The target is an ArsR family transcriptional regulator from Phaeodactylibacter.

Target sequence: MHTWNTIKAVNTNKLDQAIDILETLQQPRSARILKYLKEHERGALLDLALCLRMATEELEQQLELLCQSRVISRHDDVYGCYYTLNAVRLKYAGKVARGLAAFYRE

Starting nanobody, numbered sequentially along its chain: EVQLQASGGGLVQAGGSLRLSCAASRSDLRFLPVGWYRQAPGKQRELVASILIYGATDYPDSVKGRFAISRDNAENTVYLQMNSLKPEDTAVYYCNTINHKLEEFWGQGTQVTVSS

This is the structural model for those sequences.
Amino acid sequence: MHTWNTIKAVNTNKLDQAIDILETLQQPRSARILKYLKEHERGALLDLALCLRMATEELEQQLELLCQSRVISRHDDVYGCYYTLNAVRLKYAGKVARGLAAFYRE
Amino acid sequence: EVQLQASGGGLVQAGGSLRLSCAASRSDLRFLPVGWYRQAPGKQRELVASILIYGATDYPDSVKGRFAISRDNAENTVYLQMNSLKPEDTAVYYCNTINHKLEEFWGQGTQVTVSS
Repeated sequence: MHTWNTIKAVNTNKLDQAIDILETLQQPRSARILKYLKEHERGALLDLALCLRMATEELEQQLELLCQSRVISRHDDVYGCYYTLNAVRLKYAGKVARGLAAFYRE
Repeated sequence: EVQLQASGGGLVQAGGSLRLSCAASRSDLRFLPVGWYRQAPGKQRELVASILIYGATDYPDSVKGRFAISRDNAENTVYLQMNSLKPEDTAVYYCNTINHKLEEFWGQGTQVTVSS
């Protein structure tokens, strides 16, 4: 059985996760990748490289950061590596941000 | 090393149609994205169509509804069907792709001229 202190610790961890996601989303290059993945459901590495015109090292670095924050997920198939949005995690971060804004407005 | 050859350009009257071809050698276009670009004299090169590995296509508003990109795996060729052509479509057209090492490859251009 979890105690009240355990429940509070879990809530604090969720806030920290939401802040981490929001900090990751502030990267200008992230917006281009996320917009692409919203429009295409899945983005092959080569499709992203061609469409976004990013330098190879820059693209791979940014994809790794987005994967580490779990904003996107990496998958493999017969065509190679591809990425998808983690919509649940993005919706969670948005809810936390809106809650914080409402709280501080008072 | 991927080698691309763009062809099918020419002179056409406004309102006419042309089909451009981008044929590949030393690579299988089924597994690569392909883009078509155009460049008019004194202008920057602009994307006019792309076809992605999973089949999705994209077009800028200036050509949407008039241009269609497709892939023919049997001929290892990507086509650009251009309909309702306008004088402002006059340009040299190029195709490109990118390999698994993320290196870009460009075909030689093919001239498209649309007379009024």

All structures and binding effects described here are computed predictions rather than measurements.

Changing the binder's histidine 100 to tryptophan would, on this prediction, make binding weaker. His100, in CDR3, rests against Leu46 on a target helix, whereas the mutant cannot be placed reliably on the target. Tryptophan often pairs well with leucine, but its double ring may be too large for this spot. The starting design is kept.

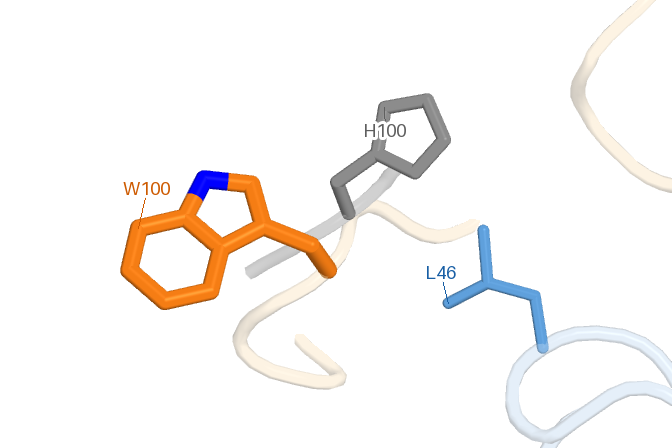
Histidine 100 to tryptophan beside target Leu46, with the old side chain in gray, the new one in orange and the target in blue. Here and below, any dashes link polar atoms that lie close in one sampled model; the description keeps to bonds found in a majority of the models.

Leucine 32 to tyrosine, when placed in CDR1 of the starting design, leaves predicted binding about where it was. Leu32 only grazes target Leu46, and the larger tyrosine makes fuller contact with it. Elsewhere, however, binder Glu104 loses its salt bridge to target Arg53. The gain and the loss may offset each other, and Leu32 stays.

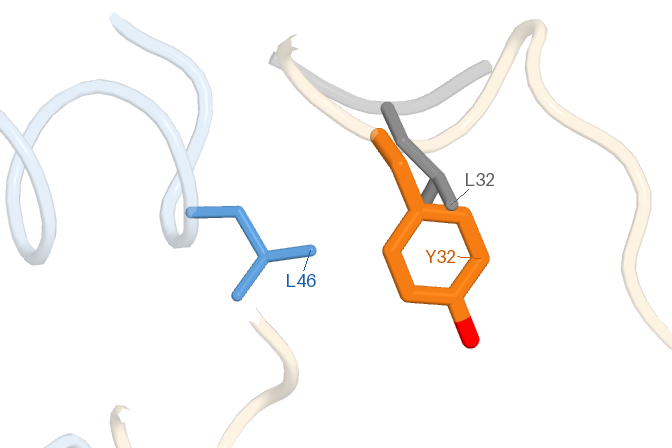
Leucine 32 to tyrosine, shown with target Leu46.

The proline 33 to leucine mutant is predicted to be a weaker binder than the starting design. Pro33 of CDR1 sits against the target helix at Leu46, Asp47 and Leu50, and with leucine no convincing bound arrangement emerges. Both residues are nonpolar, so proline's compact shape or its restraint on the loop backbone probably matters. Proline is retained.

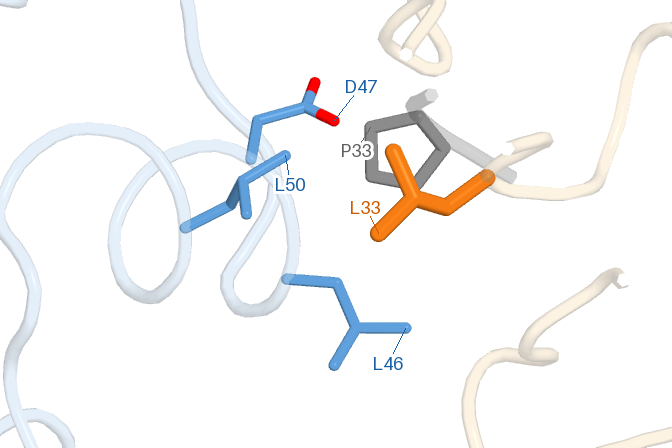
Proline 33 to leucine, with target Leu46, Asp47 and Leu50.

Given leucine 52 to tryptophan together with tyrosine 54 to asparagine, both in CDR2, the model would expect diminished binding. Binder Leu52 touches target Tyr36, Asp47 and Cys51. Binder Tyr54 lies among target Arg42, Ala44, Tyr79 and Tyr82 and hydrogen bonds to Asp77. The mutant's placement is uncertain. Crowding at 52 or loss of the ring at 54 could be responsible, but a double mutant cannot separate them. Neither is kept.

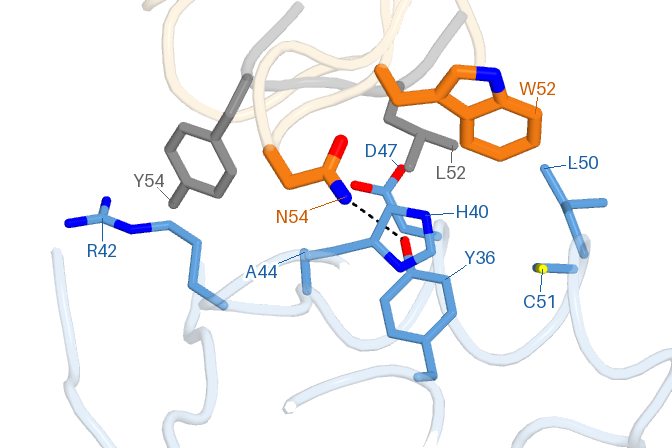
Leucine 52 to tryptophan and tyrosine 54 to asparagine, with target residues including Tyr36, Arg42, Asp47 and Cys51.

In computed binding, the phenylalanine 31 to glutamine mutant underperforms the starting design. Phe31 of CDR1 leans on Tyr79 in a target loop, while the glutamine version yields no dependable complex. A flexible, polar amide is probably a poor substitute for a ring that can bury its surface against another ring, and Phe31 remains.

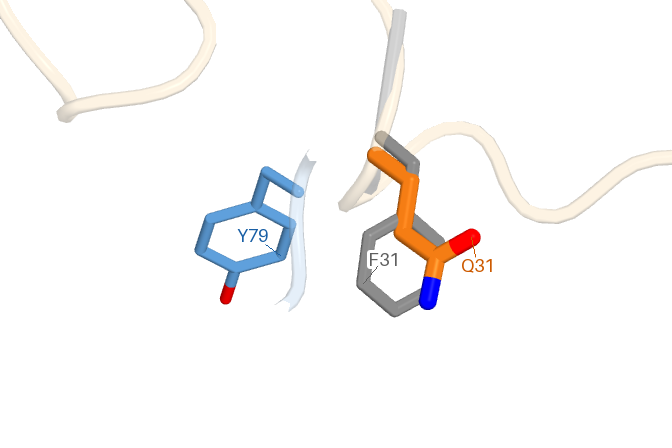
Phenylalanine 31 to glutamine beside target Tyr79.

On this prediction, tyrosine 54 to glutamate would weaken binding. The mutation removes the ring that lies against target Arg42, Ala44, Tyr79 and Tyr82, and the model no longer settles on a binding mode. Glutamate also cannot ordinarily donate a hydrogen bond to target Asp77 as a hydroxyl can, and nearby acidic groups may repel it. The mutation is dropped.

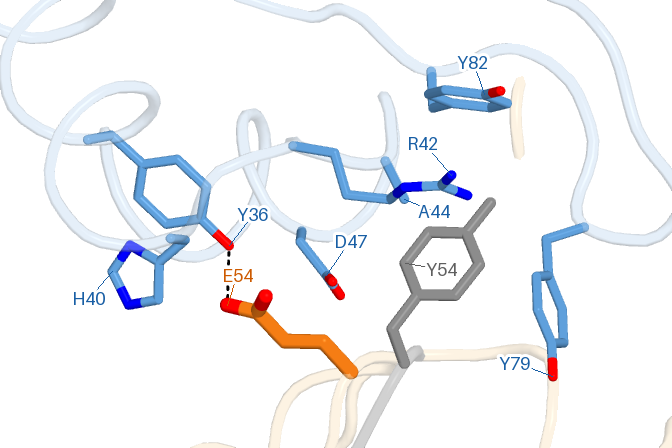
Tyrosine 54 to glutamate, with target residues including Arg42, Asp47, Tyr79 and Tyr82.

Tyrosine 54 to lysine, introduced into the starting design, shifts predicted binding unfavorably. A positive charge could in principle pair with target Asp77, the tyrosine's hydrogen bond partner, but there is no trustworthy structure to show such a pair. Since both charges fare poorly, the site seems to prefer a broad, neutral ring with a polar tip. Tyr54 stays.

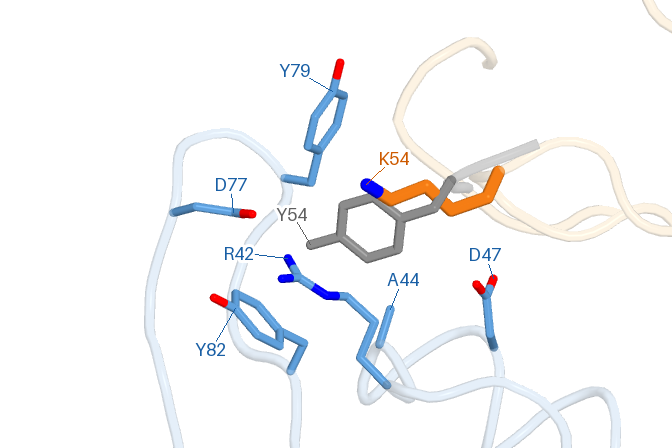
Tyrosine 54 to lysine, with target residues including Arg42, Asp77, Tyr79 and Tyr82.

The proline 33 to asparagine mutant is modelled as a weaker binder than the starting design. Proline's contacts with target Leu46, Asp47 and Leu50 give way to a poorly defined complex. A polar replacement has now fared like a nonpolar one, which supports the inference that the ring's shape or rigidity is what counts. The starting design still stands.

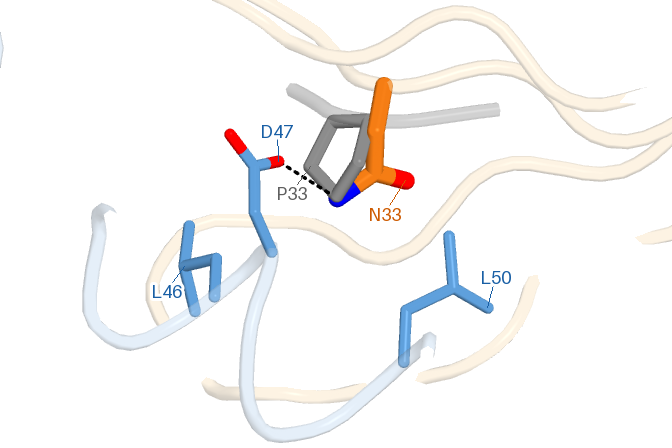
Proline 33 to asparagine, with target Leu46, Asp47 and Leu50.

Given glutamate 104 to tyrosine in CDR3, the model would expect improved binding. Glu104 forms a salt bridge with target Arg53, while Tyr104 instead hydrogen bonds to the backbone of target Ala49 and lies against Leu50. Salt bridges exposed to water often contribute little, so covering nonpolar surface while still making a polar contact may be the better exchange. This mutant becomes the best design so far.

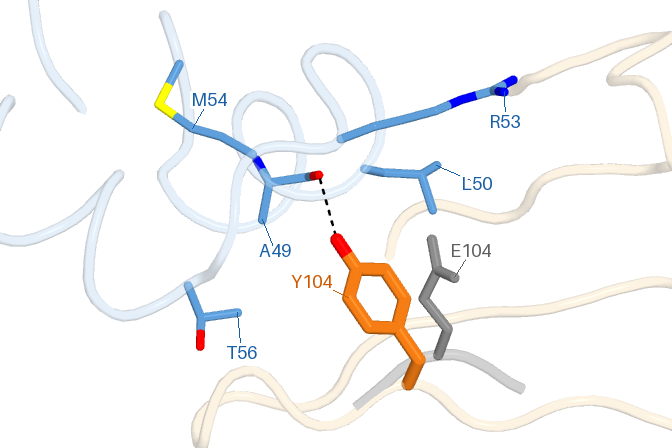
Glutamate 104 to tyrosine, with target residues including Ala49, Leu50 and Arg53.

With Tyr104 in place, the tyrosine 54 to glutamate mutant underperforms the best design so far in predicted binding. Glu54 still touches target Arg42, but gives up the tyrosine's contacts with Ala44 and Tyr79 and its hydrogen bond to Asp77. It makes a backbone hydrogen bond to target Asp47 while bringing its own negative charge close to that aspartate. Binder Ile53 also loses contact with target Tyr79. Lost packing and repulsion are plausible causes, and tyrosine is kept.

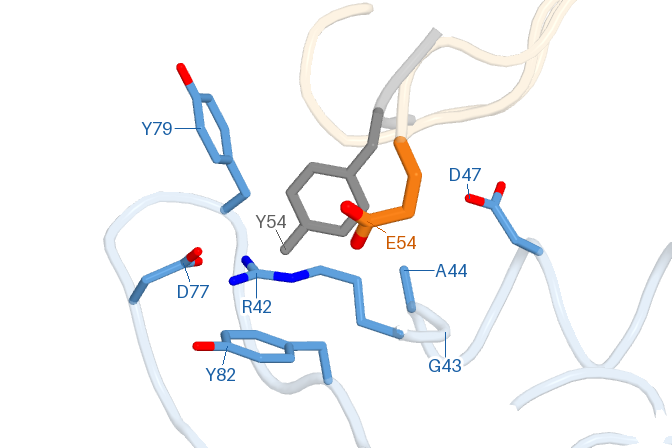
Tyrosine 54 to glutamate, with target residues including Arg42, Asp47, Asp77 and Tyr79.

Leucine 52 to serine would, by this prediction, make binding stronger. Leucine reaches target Tyr36, Asp47 and Cys51, whereas serine touches only Asp47. Around it, binder Tyr54 regains contact with target Tyr82 and binder Ala56 meets target His40. Less favorably, binder Ile53 leaves target Leu46, and binder Asp58 approaches the similarly charged target Glu39. A small polar residue may suit the neighboring aspartate and let CDR2 settle into a better fit. Ser52 is carried forward with Tyr104.

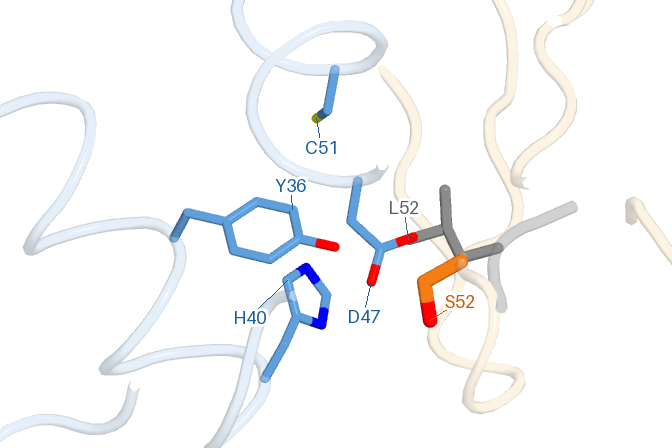
Leucine 52 to serine, with target Tyr36, His40, Asp47 and Cys51.

Aspartate 58 to tyrosine, when placed in the best design so far, shifts computed binding sharply for the worse. Asp58 of CDR2 sits near the negative charge of target Glu39, but it also fits against His40 and Cys51. Tyrosine removes the like charge, yet leaves the binder without a credible position on the target. Its bulk may cost much more than relieving the repulsion gains. Asp58 is retained.

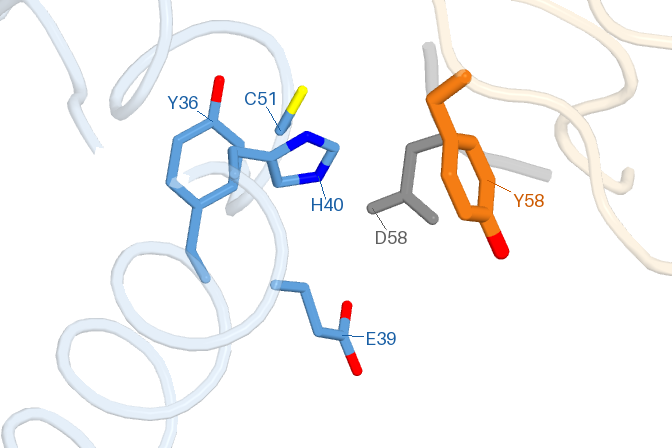
Aspartate 58 to tyrosine, with target Tyr36, Glu39, His40 and Cys51.

The mutant combining serine 50 to threonine with leucine 102 to asparagine is predicted to be a stronger binder than the best design so far. In CDR2, Ser50 scarcely reaches target Leu50 and Cys51, while threonine, with its extra methyl group, presses against both. In CDR3, Leu102 touches target Leu45 and Thr56, and asparagine keeps only Thr56. The binder's framework Tyr37 also loses contact with target Arg53. Closer packing at 50 or a more polar residue at 102 could help, but neither is tested alone. Both are carried forward.

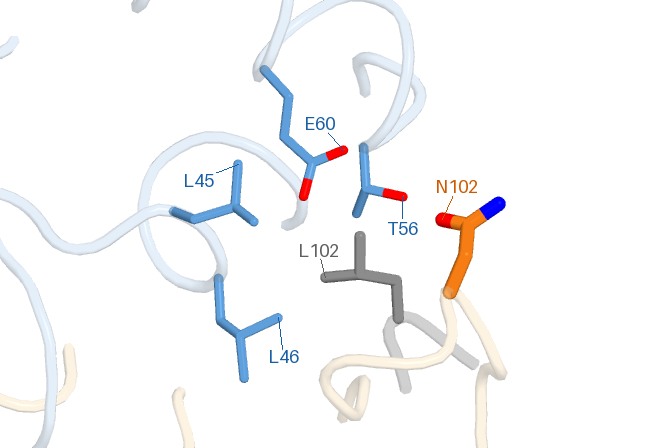
Leucine 102 to asparagine, with target Leu45, Leu46, Thr56 and Glu60.

Given valine 34 to methionine in CDR1, the model would expect essentially unaltered binding. Either side chain merely brushes target Leu50, suggesting that extra length here adds little to the interface. Binder Tyr104 recovers a contact with target Leu50 that had lapsed, with no evident benefit. Val34 stays.

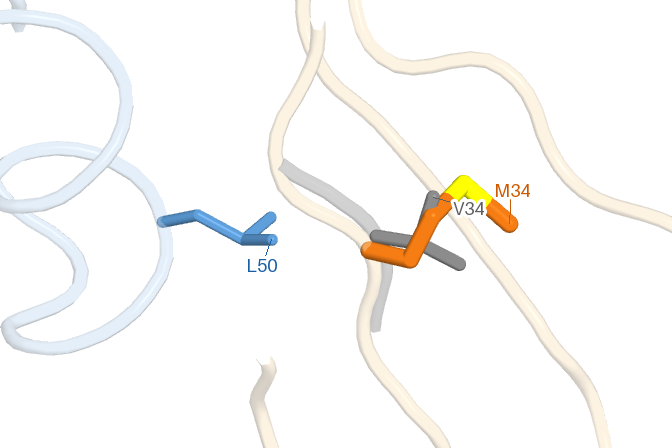
Valine 34 to methionine beside target Leu50.

The mutant carrying phenylalanine 31 to leucine and tyrosine 54 to arginine underperforms the best design so far by a wide margin in predicted binding. Leu31 preserves the contact with target Tyr79. Arg54 still lies against target Tyr79 and Tyr82, replaces the hydrogen bond to Asp77 with a salt bridge, and hydrogen bonds to the backbone of Gly80, but its charge sits close to target Arg42. Meanwhile, target Leu50 gains contact with binder Tyr104 and loses it with Thr50. Repulsion and the loss of aromatic rings may contribute, although the contacts do not readily explain so large a drop, and neither mutation can be singled out. Both are discarded.

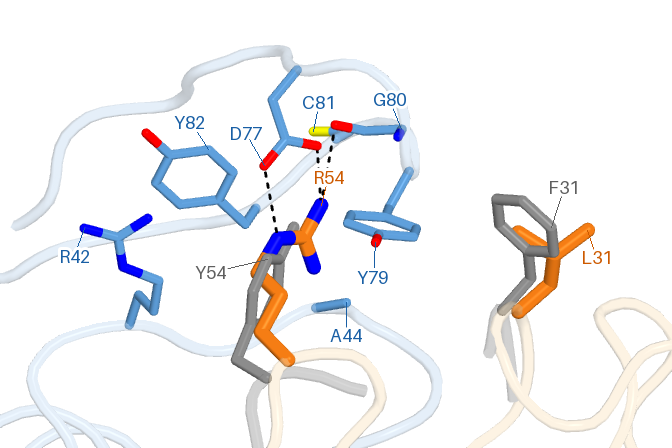
Phenylalanine 31 to leucine and tyrosine 54 to arginine, with target residues including Arg42, Asp77, Tyr79, Gly80 and Tyr82.

On this prediction, serine 52 to asparagine would make binding weaker. Asparagine keeps serine's contact with target Asp47 and adds a hydrogen bond to Tyr36, so the contacts alone do not account for the result. The larger amide may fit less comfortably, or cost more to strip of water than the new bond repays. Serine remains.

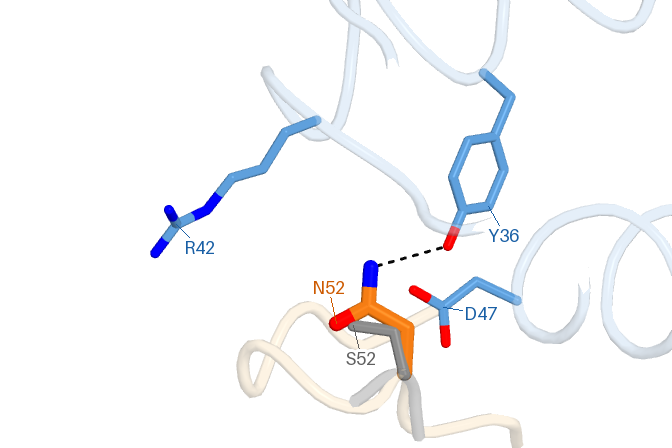
Serine 52 to asparagine, with target Tyr36, Arg42 and Asp47.

Serine 52 to lysine, placed in the best design so far, causes a large unfavorable shift in predicted binding. Serine's neighbor, target Asp47, might attract a lysine, but the mutant has no well-defined bound structure. Since serine also does better than leucine and asparagine, small size seems to matter more here than complementary charge. Ser52 is kept.

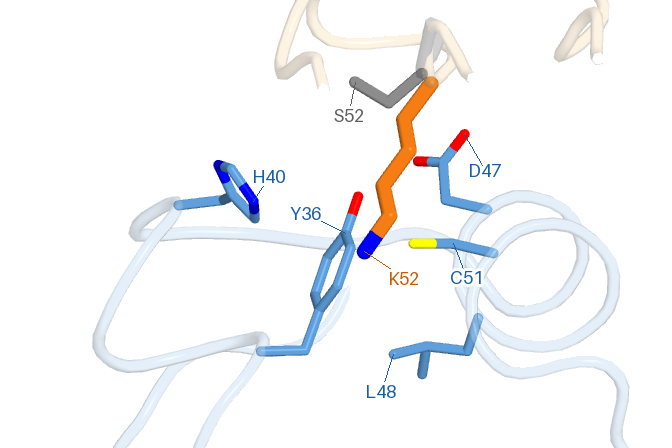
Serine 52 to lysine, with the mutant laid onto the earlier design's pose near target Tyr36, His40, Asp47, Leu48 and Cys51.

The best design overall combines serine 50 to threonine, leucine 52 to serine, leucine 102 to asparagine and glutamate 104 to tyrosine. It is predicted to bind far better than the starting nanobody, and its interface is modelled with moderate confidence.

Final sequence: EVQLQASGGGLVQAGGSLRLSCAASRSDLRFLPVGWYRQAPGKQRELVATISIYGATDYPDSVKGRFAISRDNAENTVYLQMNSLKPEDTAVYYCNTINHKNEYFWGQGTQVTVSS

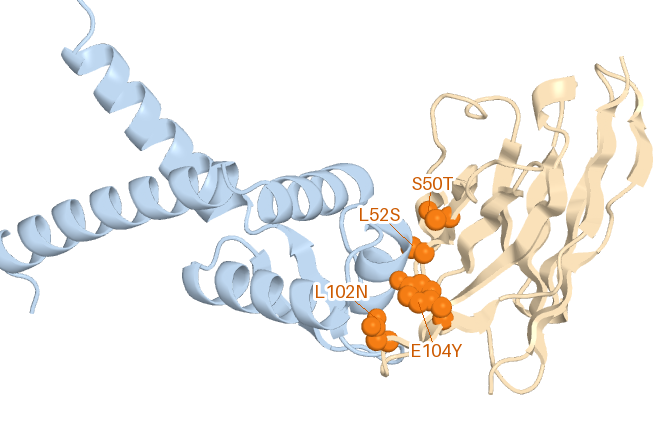
The whole final complex, with the target in pale blue, the binder in pale orange and the side chains that differ from the start as orange spheres.

Against this target, the predictions favor a binder that covers both the helix bearing Leu46, Asp47 and Leu50 and the loop around Tyr79. On the loop side, they favor aromatic residues: binder Phe31 against target Tyr79, and binder Tyr54 among target Arg42, Tyr79 and Tyr82, with a hydrogen bond to Asp77. Binder Ile53 links the two regions, touching target Tyr79 and making a backbone hydrogen bond to Asp47.

Along the helix, the predictions favor side chains of modest size: proline at binder position 33, serine at 52 and histidine at 100, with Ile98 covering the target's leucines. Nearby, binder Ala56 and Asp58 meet target His40. Thr50 and Asn102 are supported only as a pair. Tyrosine is preferred to glutamate at 104, although its contacts vary between models and it is not among the main contacts of the final interface.

The predictions argue against replacing Pro33, putting glutamine at 31, placing a charge at 54, enlarging residue 52, or introducing a bulky ring at 58 or 100. An added hydrogen bond or salt bridge does not by itself ensure better predicted binding, and a close fit appears to count for more.